# Improving an antibody Fv against a DUF4145 domain-containing protein

The target was a DUF4145 domain-containing protein from Actinomycetes: MGKFPDWEWWPQVGVSREFEDVPSHISDAASEAHRCFSIQAYRGATALARAVIEASAKEVGITKGVLHKKIEDMEKAGHVRAHIREAAHEVRHLGNEVAHGDFVEPVAKDEAEEALALMAEVLQEVFQSPARVRRVRDKREAKAAARAT

The starting binder was an antibody Fv, shown as its heavy and light variable domains, each numbered sequentially from its first residue: VH: QVQLPESGPRLVKPSETLSLTCSVSGESISNSDYYWTWIRQHPGKGLEWIGNIEYDGSTYYSPSLKTRLTISIDTSKNQFYLRLNSATAADTAVYYCARLHLVVGPSTPDHDAMDVWGQGTTVTVSS VL: DIVMTQSPLSLPVTPGEPASISCRSSQSIQVNERYIFLDWYLQKPGQSPQLLIYLGSNRASGVPDRFSGSGSGTYFTLKISRVEAEDVGVYYCMQDYDDSPTFGQGTKVEIK

Structure prediction before any mutation:
Amino acid sequence: MGKFPDWEWWPQVGVSREFEDVPSHISDAASEAHRCFSIQAYRGATALARAVIEASAKEVGITKGVLHKKIEDMEKAGHVRAHIREAAHEVRHLGNEVAHGDFVEPVAKDEAEEALALMAEVLQEVFQSPARVRRVRDKREAKAAARAT
Amino acid sequence: QVQLPESGPRLVKPSETLSLTCSVSGESISNSDYYWTWIRQHPGKGLEWIGNIEYDGSTYYSPSLKTRLTISIDTSKNQFYLRLNSATAADTAVYYCARLHLVVGPSTPDHDAMDVWGQGTTVTVSS
Amino acid sequence: DIVMTQSPLSLPVTPGEPASISCRSSQSIQVNERYIFLDWYLQKPGQSPQLLIYLGSNRASGVPDRFSGSGSGTYFTLKISRVEAEDVGVYYCMQDYDDSPTFGQGTKVEIK
């Protein structure tokens, strides 16, 4: 474990993660959450993960209610299965501690890491898996149409 | 058939509380697909949204009225209520209750509209 | 709050002719290219408002196909292909994008 005096300076370079098939404004925020995590800004990473969940709900037309209701409605609309709904609620809980200014306990590295992992599962369910299925179906249908001509 | 009659005093004195009841008939007020809505219309003017309430008591208020406004619900009576404190002549209007039908389904959103309205009740605020 | 601005505010019409009403929002009330959170309501003389169009372009049950809604982003249009005498009244657009719906000022449609 490397330790540096507070007066010693060096640049910190964040490490981001790419999120294919996720709308750019959401993927940019999710990548920023990973960048925050890589420079030990765990509260920032967790707050962004919560914001990504809410933006994901809005992207699929769920614009009403507090985040709890939006997450419930994502499952009702079939965008997420029950265990992914539960994952989204865990990100909401972690982000609420940061967003509401109740900083009794700092956000630990493992809590931020879990928030990012659960955020990624939600993004996969809402955006990435449906996009993959759609590409496979489109290729199959294009092949069938080409044979009919 | 769903109906939403409004009731309450038609004359309110300045500084008093404006109180109205919306009685829901033809269906249960306990439905997560509905927001129960108050709307008003000033004489010769357009429609103004006041606020919504869900069956669980969650409320959403117009920012211009929020400091004076309370909307409540009693599911056992199948009713929801409007209270507007410190009434002034500017609160003179026809008051409507309405059902905001909000359905979230595979075509999300599937439905999002005030599809049932009450007949309206005129409230006059004057001395 | 999202401000909804209608034009025109008064629209005299001749029966059988088309009519068009526009509505502008102070910010986008559309999510991506798919979801348009705009309703149209008609208030006939002496009546409560009634739903005509929801989610930008969907006709409510019982609404004649001479009514159509279109538009995107911040600019929306209600069209009546052939106005009938029963279509007189005040037309309102309403945004329902978030938890604070707002109405336009209304457009009074009346027979010349």

All structures and binding effects described below were computed by a structure prediction model, and no experiment has confirmed them.

## Heavy p.Leu102Phe with light p.Asn32Ser, p.Asp96Glu and p.Asp99Pro

In the parent, heavy Leu102 (CDR-H3) rested against target Lys64. Light Asn32 (CDR-L1) hydrogen-bonded to target Glu59, including its backbone. In CDR-L3, the backbone of light Asp96 bonded to target Lys64, and the side chain of light Asp99 bonded to the backbone of target Gly65.

The predicted effect of the four mutations together was much weaker binding, so the parent was kept. The model found no reliable placement for any of the new residues. One plausible contributor was Pro99, whose side chain cannot form the hydrogen bond that Asp99 had made.

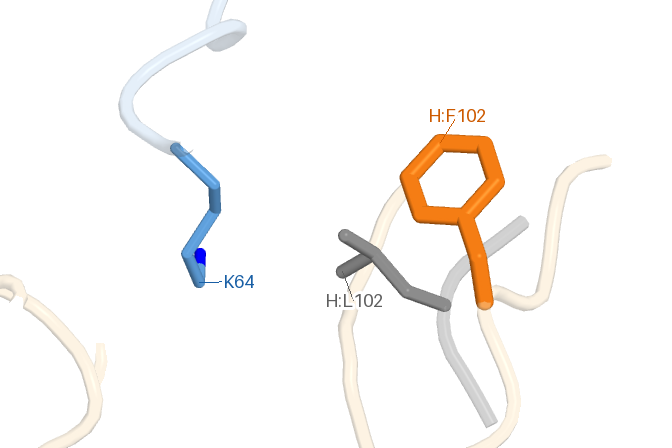
Heavy p.Leu102Phe near target Lys64, with the old side chain in gray, the new one in orange and the target in blue; the variant is laid onto the earlier design's pose. Dashes in these pictures mark polar contacts in a single prediction; only those that persist from model to model count as bonds in the text.

## Heavy p.Gly105Asp and p.Thr108Gly with light p.Asp98Asn

Heavy Gly105 (CDR-H3) only grazed target Ala77, and light Asp98 (CDR-L3) only grazed target Lys64. Heavy Thr108, also in CDR-H3, had no steady contact with the target.

This variant was predicted to engage the target less strongly than the parent did, and it was not carried forward. All three positions touched the target much as before. Heavy Ser32 even gained a hydrogen bond to target Lys76, and heavy Pro106 settled against target Ala77. The contacts therefore did not explain the loss.

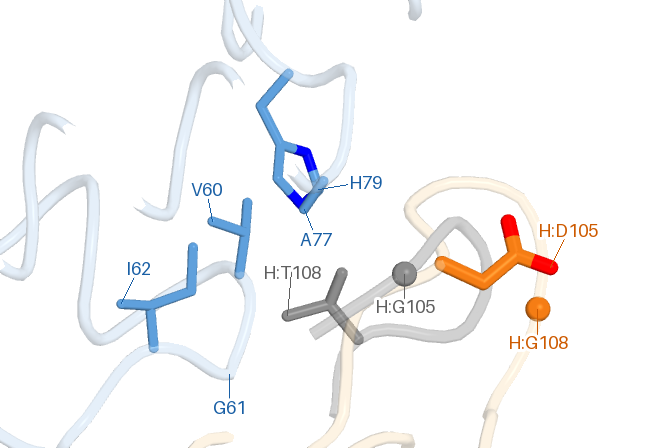
Heavy p.Gly105Asp and p.Thr108Gly, shown with target Val60, Gly61, Ile62, Ala77 and His79.

## Heavy p.Asp33Glu and p.Tyr35Ser with light p.Val31Asp and p.Asp99Ser

Heavy Asp33 (CDR-H1) had no steady target contact, while its neighbor heavy Tyr35 lay against target Lys69. Light Val31 (CDR-L1) sat against target Lys58 and Glu59, and light Asp99 held the backbone of target Gly65.

Introduced into this binder, the four mutations were a large predicted setback for binding, and the parent stood. No dependable pose emerged. Asp31 would have brought a negative charge close to the like-charged Glu59, which may have been part of the problem.

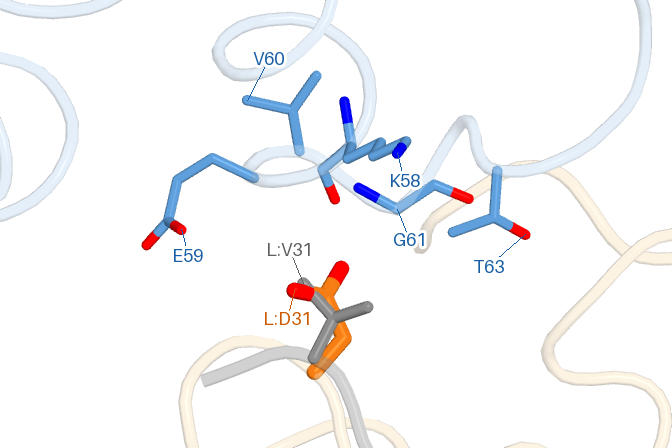
Light p.Val31Asp near target Lys58, Glu59, Val60, Gly61 and Thr63, with the variant laid onto the earlier design's pose.

## Heavy p.Asp112Glu with light p.Tyr35Ser and p.Asp96Glu

Heavy Asp112 (CDR-H3) formed a salt bridge with target Lys64, which also received the backbone hydrogen bond from light Asp96. Light Tyr35 (CDR-L1) covered target Val60 and Gly61.

The predicted effect of this trio was much weaker binding, and the parent remained in place. The model could not position the new side chains with confidence. Serine is far smaller than tyrosine, so it probably left much of the surface at Val60 and Gly61 uncovered.

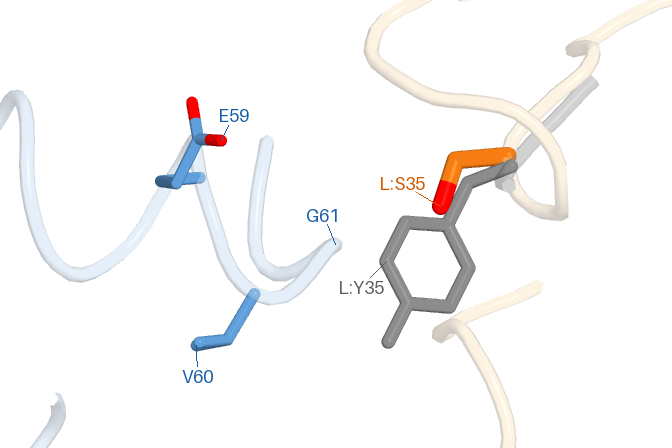
Light p.Tyr35Ser near target Glu59, Val60 and Gly61, with the variant laid onto the earlier design's pose.

## Heavy p.Val104Ala and p.Pro109Ala with light p.Tyr97Leu and p.Asp99Tyr

Heavy Val104 (CDR-H3) pressed against target Ala77, while heavy Pro109 in the same loop had no steady contact. Light Tyr97 (CDR-L3) touched target Thr63 and bonded to it through its backbone. Light Asp99 again held the backbone of Gly65.

The variant was predicted to engage the target less strongly than the parent, which was retained. Leu97 kept both contacts with Thr63, and Tyr99 exchanged its predecessor's hydrogen bond for contact with target Lys64 and Gly65. Ala104 only skimmed Ala77, perhaps because its side chain is smaller than valine's.

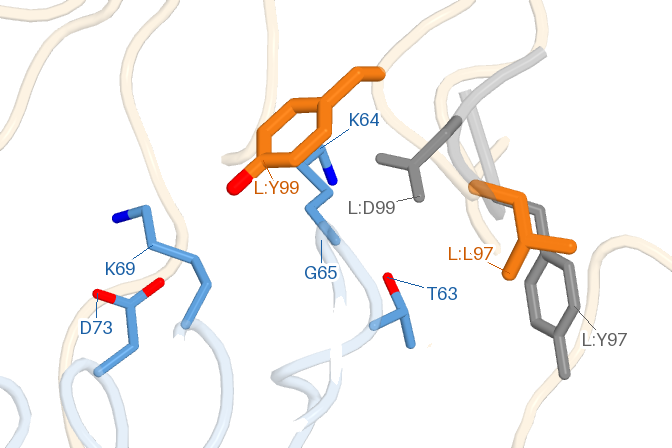
Light p.Asp99Tyr and p.Tyr97Leu, shown with target Thr63, Lys64, Gly65, Lys69 and Asp73.

## Heavy p.Pro106Leu and p.Asp112Ile with light p.Tyr35Ala

Heavy Pro106 (CDR-H3) lightly touched target Ala77, heavy Asp112 was salt-bridged to target Lys64, and light Tyr35 covered target Val60 and Gly61.

Introduced together, these mutations were a large predicted setback for binding, and none was kept. Again there was no trustworthy pose. Alanine, like serine before it, was probably too small to fill the space of the tyrosine at light position 35.

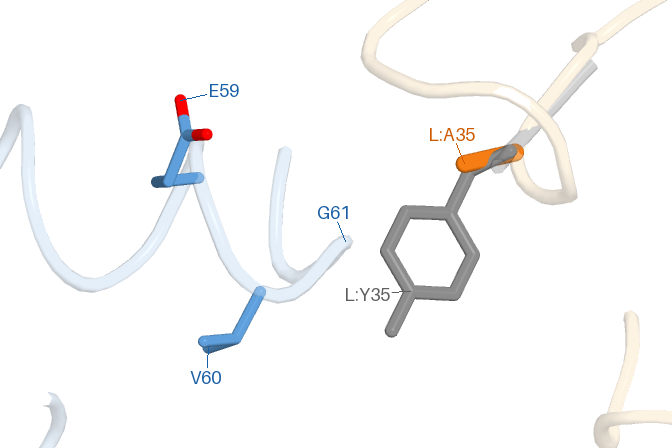
Light p.Tyr35Ala near target Glu59, Val60 and Gly61, with the variant laid onto the earlier design's pose.

## Heavy p.Glu54Tyr, p.Tyr60Phe, p.Asp110Pro and p.Asp112Tyr

Heavy Glu54 (CDR-H2) formed a salt bridge with target Lys69, and heavy Asp112 formed one with target Lys64. Heavy Tyr60 (CDR-H2) brushed target Gly65, and heavy Asp110 (CDR-H3) had no steady contact.

The predicted effect of the four mutations was stronger binding, and this variant became the new parent. The pose shifted. Tyr54 lay against Lys69, Phe60 against Gly65 and Pro110 against target Ala77. Tyr112 covered target Ile62 and Lys64 and hydrogen-bonded to target Asp73. Heavy Tyr35 and Leu100 also reached Lys64, while light Asp96 and Tyr97 lost their earlier backbone bonds. The larger nonpolar and aromatic contact area may have outweighed the two lost salt bridges, though no single mutation could be credited.

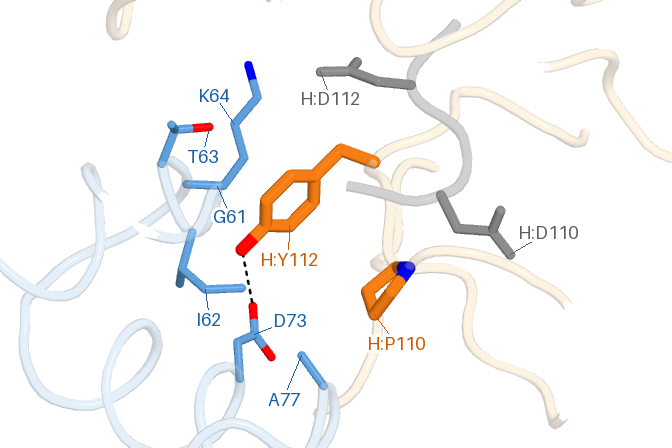
Heavy p.Asp112Tyr and p.Asp110Pro, shown with target Gly61, Ile62, Thr63, Lys64, Asp73 and Ala77.

## Heavy p.Ser32Val and p.Tyr112Arg with light p.Tyr35Gly and p.Tyr97Asp

In the new parent, heavy Ser32 (CDR-H1) barely met target Lys69, and heavy Tyr112 touched Ile62, Lys64 and Asp73. Light Tyr35 now also hydrogen-bonded to the backbone of target Val60. Light Tyr97 had moved to target Lys58, where it made side-chain contact and a backbone bond.

This variant was predicted to engage the target far less strongly than the parent did, so the parent was unchanged. No reliable arrangement was found. Arg112 would have placed a positive charge near Lys64, where repulsion was likely.

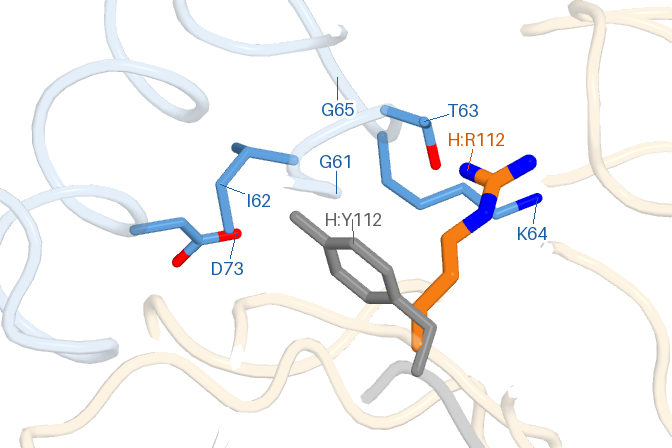
Heavy p.Tyr112Arg near target Gly61, Ile62, Thr63, Lys64, Gly65 and Asp73, with the variant laid onto the earlier design's pose.

## Heavy p.Tyr54Pro, p.Val104Ala and p.Tyr112Arg with light p.Tyr35Leu

Heavy Tyr54 lay against target Lys69, and heavy Val104 now rested on target Lys76. Heavy Tyr112 and light Tyr35 held the contacts described for the previous variant.

Introduced into this binder, the set was a large predicted setback for binding, and it was dropped. The model gave no settled position for the replacements. Arg112 was present once more, and its repulsion from Lys64 remained a plausible factor among the four changes.

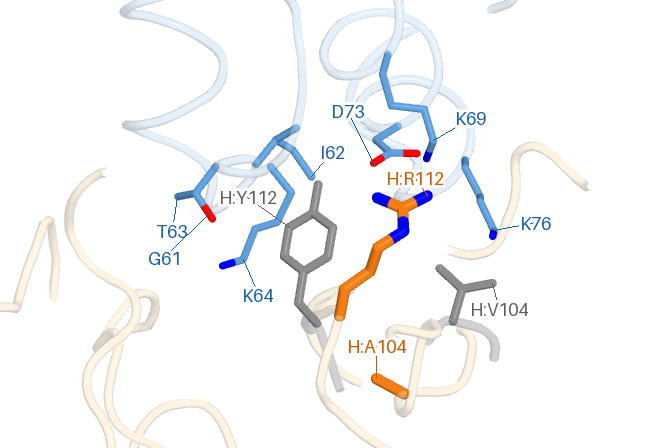
Heavy p.Tyr112Arg and p.Val104Ala near target Gly61, Ile62, Thr63, Lys64, Lys69, Asp73 and Lys76, with the variant laid onto the earlier design's pose.

## Heavy p.Val104Asn with light p.Tyr97His and p.Asp98Asn

Heavy Val104 rested on target Lys76, light Tyr97 held target Lys58, and light Asp98 grazed target Lys64.

The predicted effect of these mutations was weaker binding, and the parent was kept. Asn104 moved to target Ala77, His97 made only slight contact with Lys58, and Asn98 behaved like its predecessor. Heavy Ser32 gained a backbone bond to target Lys69, but heavy Leu102 lost its contact with Lys76. Polar asparagine was probably a poorer partner than valine for nonpolar Ala77.

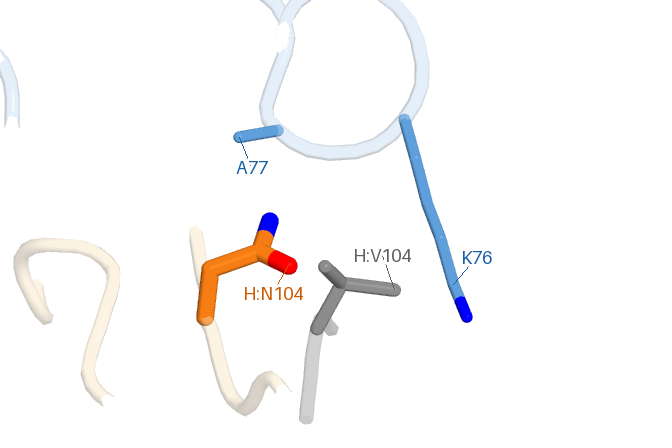
Heavy p.Val104Asn, shown with target Lys76 and Ala77.

## Light p.Asn32Asp, p.Asp96Thr and p.Pro101Trp

Light Asn32 hydrogen-bonded to the backbone of target Glu59. Light Asp96 now formed a salt bridge with target Lys64, which light Pro101 (CDR-L3) just touched.

The variant was predicted to engage the target far less strongly than the parent, which stayed as it was. Its pose could not be trusted. Asp32 would have put a negative charge beside Glu59, so repulsion was a reasonable suspect.

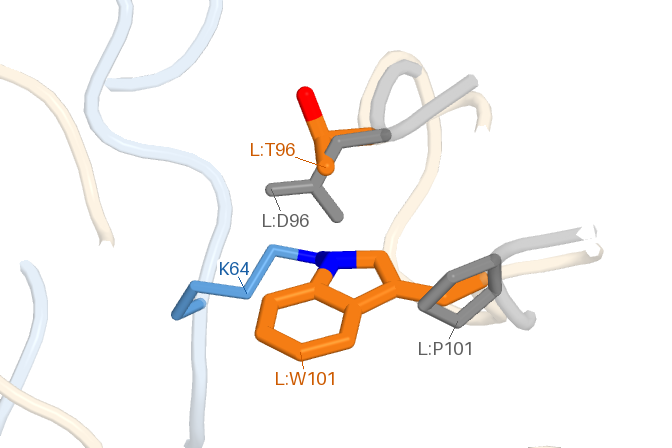
Light p.Asp96Thr and p.Pro101Trp, shown with target Lys64.

## Heavy p.Ser32Phe and p.Ser58Asn with light p.Arg34Pro and p.Tyr35Ile

Heavy Ser32 skimmed target Lys69, and heavy Ser58 (CDR-H2) skimmed target Val66. Light Arg34 (CDR-L1) had no steady contact, whereas light Tyr35 covered target Val60 and Gly61 and bonded to the backbone of Val60.

Introduced into this binder, the four mutations were predicted to be roughly neutral for binding, and the parent was retained. Ile35 kept the contact with Val60 and Gly61 but lost the hydrogen bond, and light Asn32 lost its bond to the backbone of target Glu59. Isoleucine's nonpolar bulk may have preserved enough contact to offset those losses.

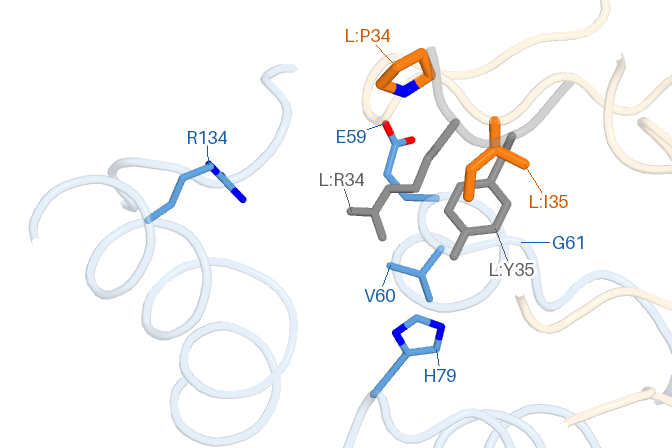
Light p.Tyr35Ile and p.Arg34Pro, shown with target Glu59, Val60, Gly61, His79 and Arg134.

## Heavy p.Tyr35Phe and p.Leu102Ile with light p.Asp96Asn

Heavy Tyr35 touched target Lys64, Gly65 and Lys69 and hydrogen-bonded to the backbone of Gly65. Heavy Leu102 lay against target Ile62, Asp73 and Lys76, and light Asp96 was salt-bridged to Lys64.

The predicted effect of the trio was stronger binding, and it became the new parent. Phe35 kept Lys64 and Gly65, while Ile102 made only slight contact. Asn96 bonded to Lys64 and, through its backbone, to target Thr63. Heavy Val104 spread onto Asp73 and target Ala77, and heavy Ser32 gained a backbone bond to Lys69. Heavy Tyr112 lost its contacts with Ile62 and Asp73, and heavy Pro110 left Ala77. The new contacts may have outweighed the lost ones, but the mutations' separate effects were unknown.

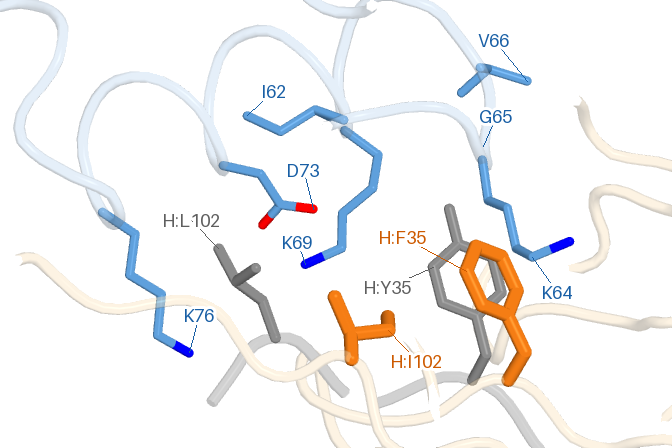
Heavy p.Tyr35Phe and p.Leu102Ile, shown with target Ile62, Lys64, Gly65, Val66, Lys69, Asp73 and Lys76.

## Heavy p.Asp33Asn and p.Ile102Leu with light p.Tyr97Leu

Heavy Asp33 now formed a salt bridge with target Lys76. Heavy Ile102 grazed target Lys69 and Asp73, and light Tyr97 held target Lys58.

This variant was predicted to engage the target about as strongly as the parent did, and the parent was kept. Asn33 still hydrogen-bonded to Lys76, Leu102 regained target Ile62 and Asp73, and Leu97 only skimmed Lys58 and Thr63. Heavy Ser32 and Phe35 gained contacts, while heavy Val104, heavy Pro110 and light Asn96 each lost one. Gains and losses plausibly balanced.

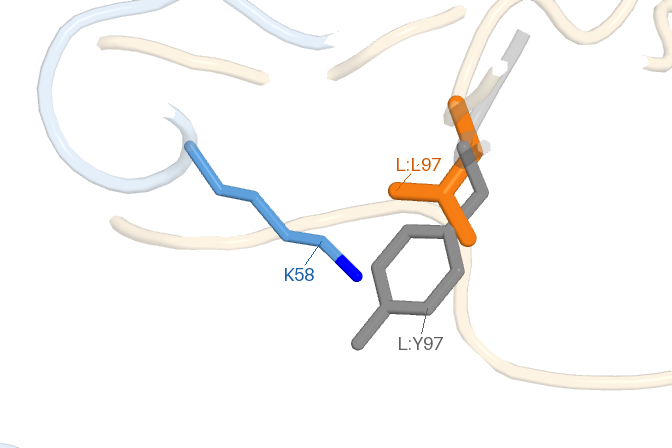
Light p.Tyr97Leu, shown with target Lys58.

## Heavy p.Phe35Trp with light p.Tyr97His and p.Asp99Arg

Heavy Phe35 lay against target Lys64 and Gly65, and light Tyr97 held target Lys58. Light Asp99 touched Lys64 and bonded to the backbone of Gly65.

Introduced into this binder, the three mutations were a large predicted setback for binding, and the parent stood. No reliable pose was found. Arg99 would have brought a positive charge towards Lys64, so repulsion may have contributed.

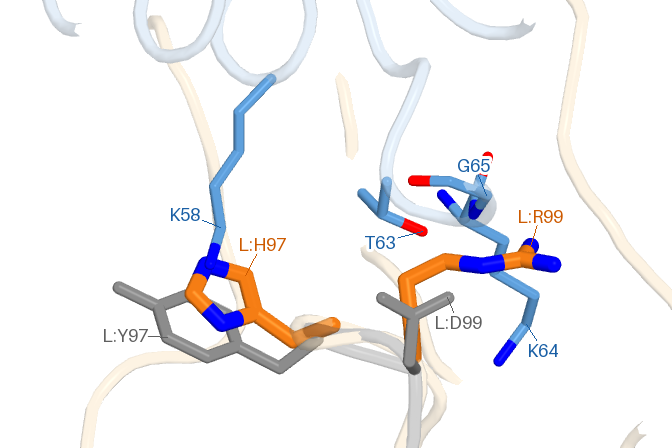
Light p.Asp99Arg and p.Tyr97His near target Lys58, Thr63, Lys64 and Gly65, with the variant laid onto the earlier design's pose.

## The best design

The overall best was the parent carrying heavy p.Tyr35Phe, p.Glu54Tyr, p.Tyr60Phe, p.Leu102Ile, p.Asp110Pro and p.Asp112Tyr with light p.Asp96Asn. It was predicted to bind far more strongly than the starting binder.

Final heavy and light variable domains: VH: QVQLPESGPRLVKPSETLSLTCSVSGESISNSDYFWTWIRQHPGKGLEWIGNIYYDGSTFYSPSLKTRLTISIDTSKNQFYLRLNSATAADTAVYYCARLHIVVGPSTPPHYAMDVWGQGTTVTVSS VL: DIVMTQSPLSLPVTPGEPASISCRSSQSIQVNERYIFLDWYLQKPGQSPQLLIYLGSNRASGVPDRFSGSGSGTYFTLKISRVEAEDVGVYYCMQNYDDSPTFGQGTKVEIK

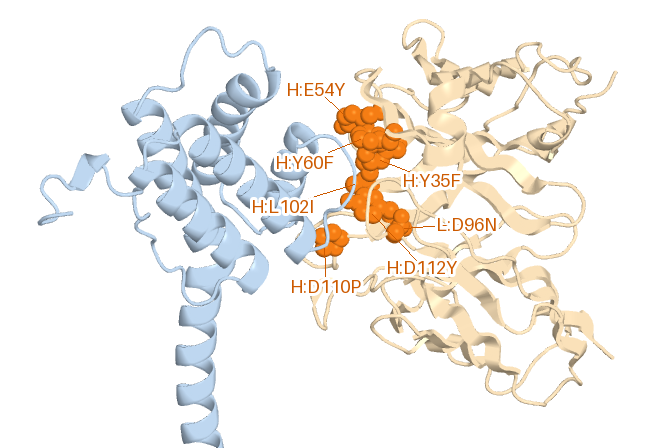
The whole final complex, with the target in pale blue, the binder in pale orange and the side chains that differ from the start as orange spheres.

## What this target wants from a binder

The predictions favored broad, largely aromatic contact with a lysine-rich surface. On the heavy chain, Phe35, Tyr54, Phe60 and Tyr112 covered target Lys64, Gly65, Val66 and Lys69. At position 35, serine and tryptophan appeared only in variants predicted to be much weaker. At 112, so did glutamate, isoleucine and arginine. Position 104 favored valine, since alanine and asparagine came with predicted losses. Asp33 suited target Lys76, although asparagine was tolerated in one combination.

On the light chain, position 35 favored a large side chain over target Val60 and Gly61. Tyrosine served well and isoleucine was tolerated, but leucine, alanine, serine and glycine all accompanied large predicted losses. Asn32 suited target Glu59, Asn96 suited Lys64 and Thr63, and every replacement of Asp99 coincided with a predicted loss of binding. Tyr97 was less clear-cut, because leucine was part of a neutral combination in one setting and of a predicted loss in another.

The predictions advised against added positive charge near Lys64 and added negative charge near Glu59. Since mutations were always tested in groups, each of these preferences remains an inference.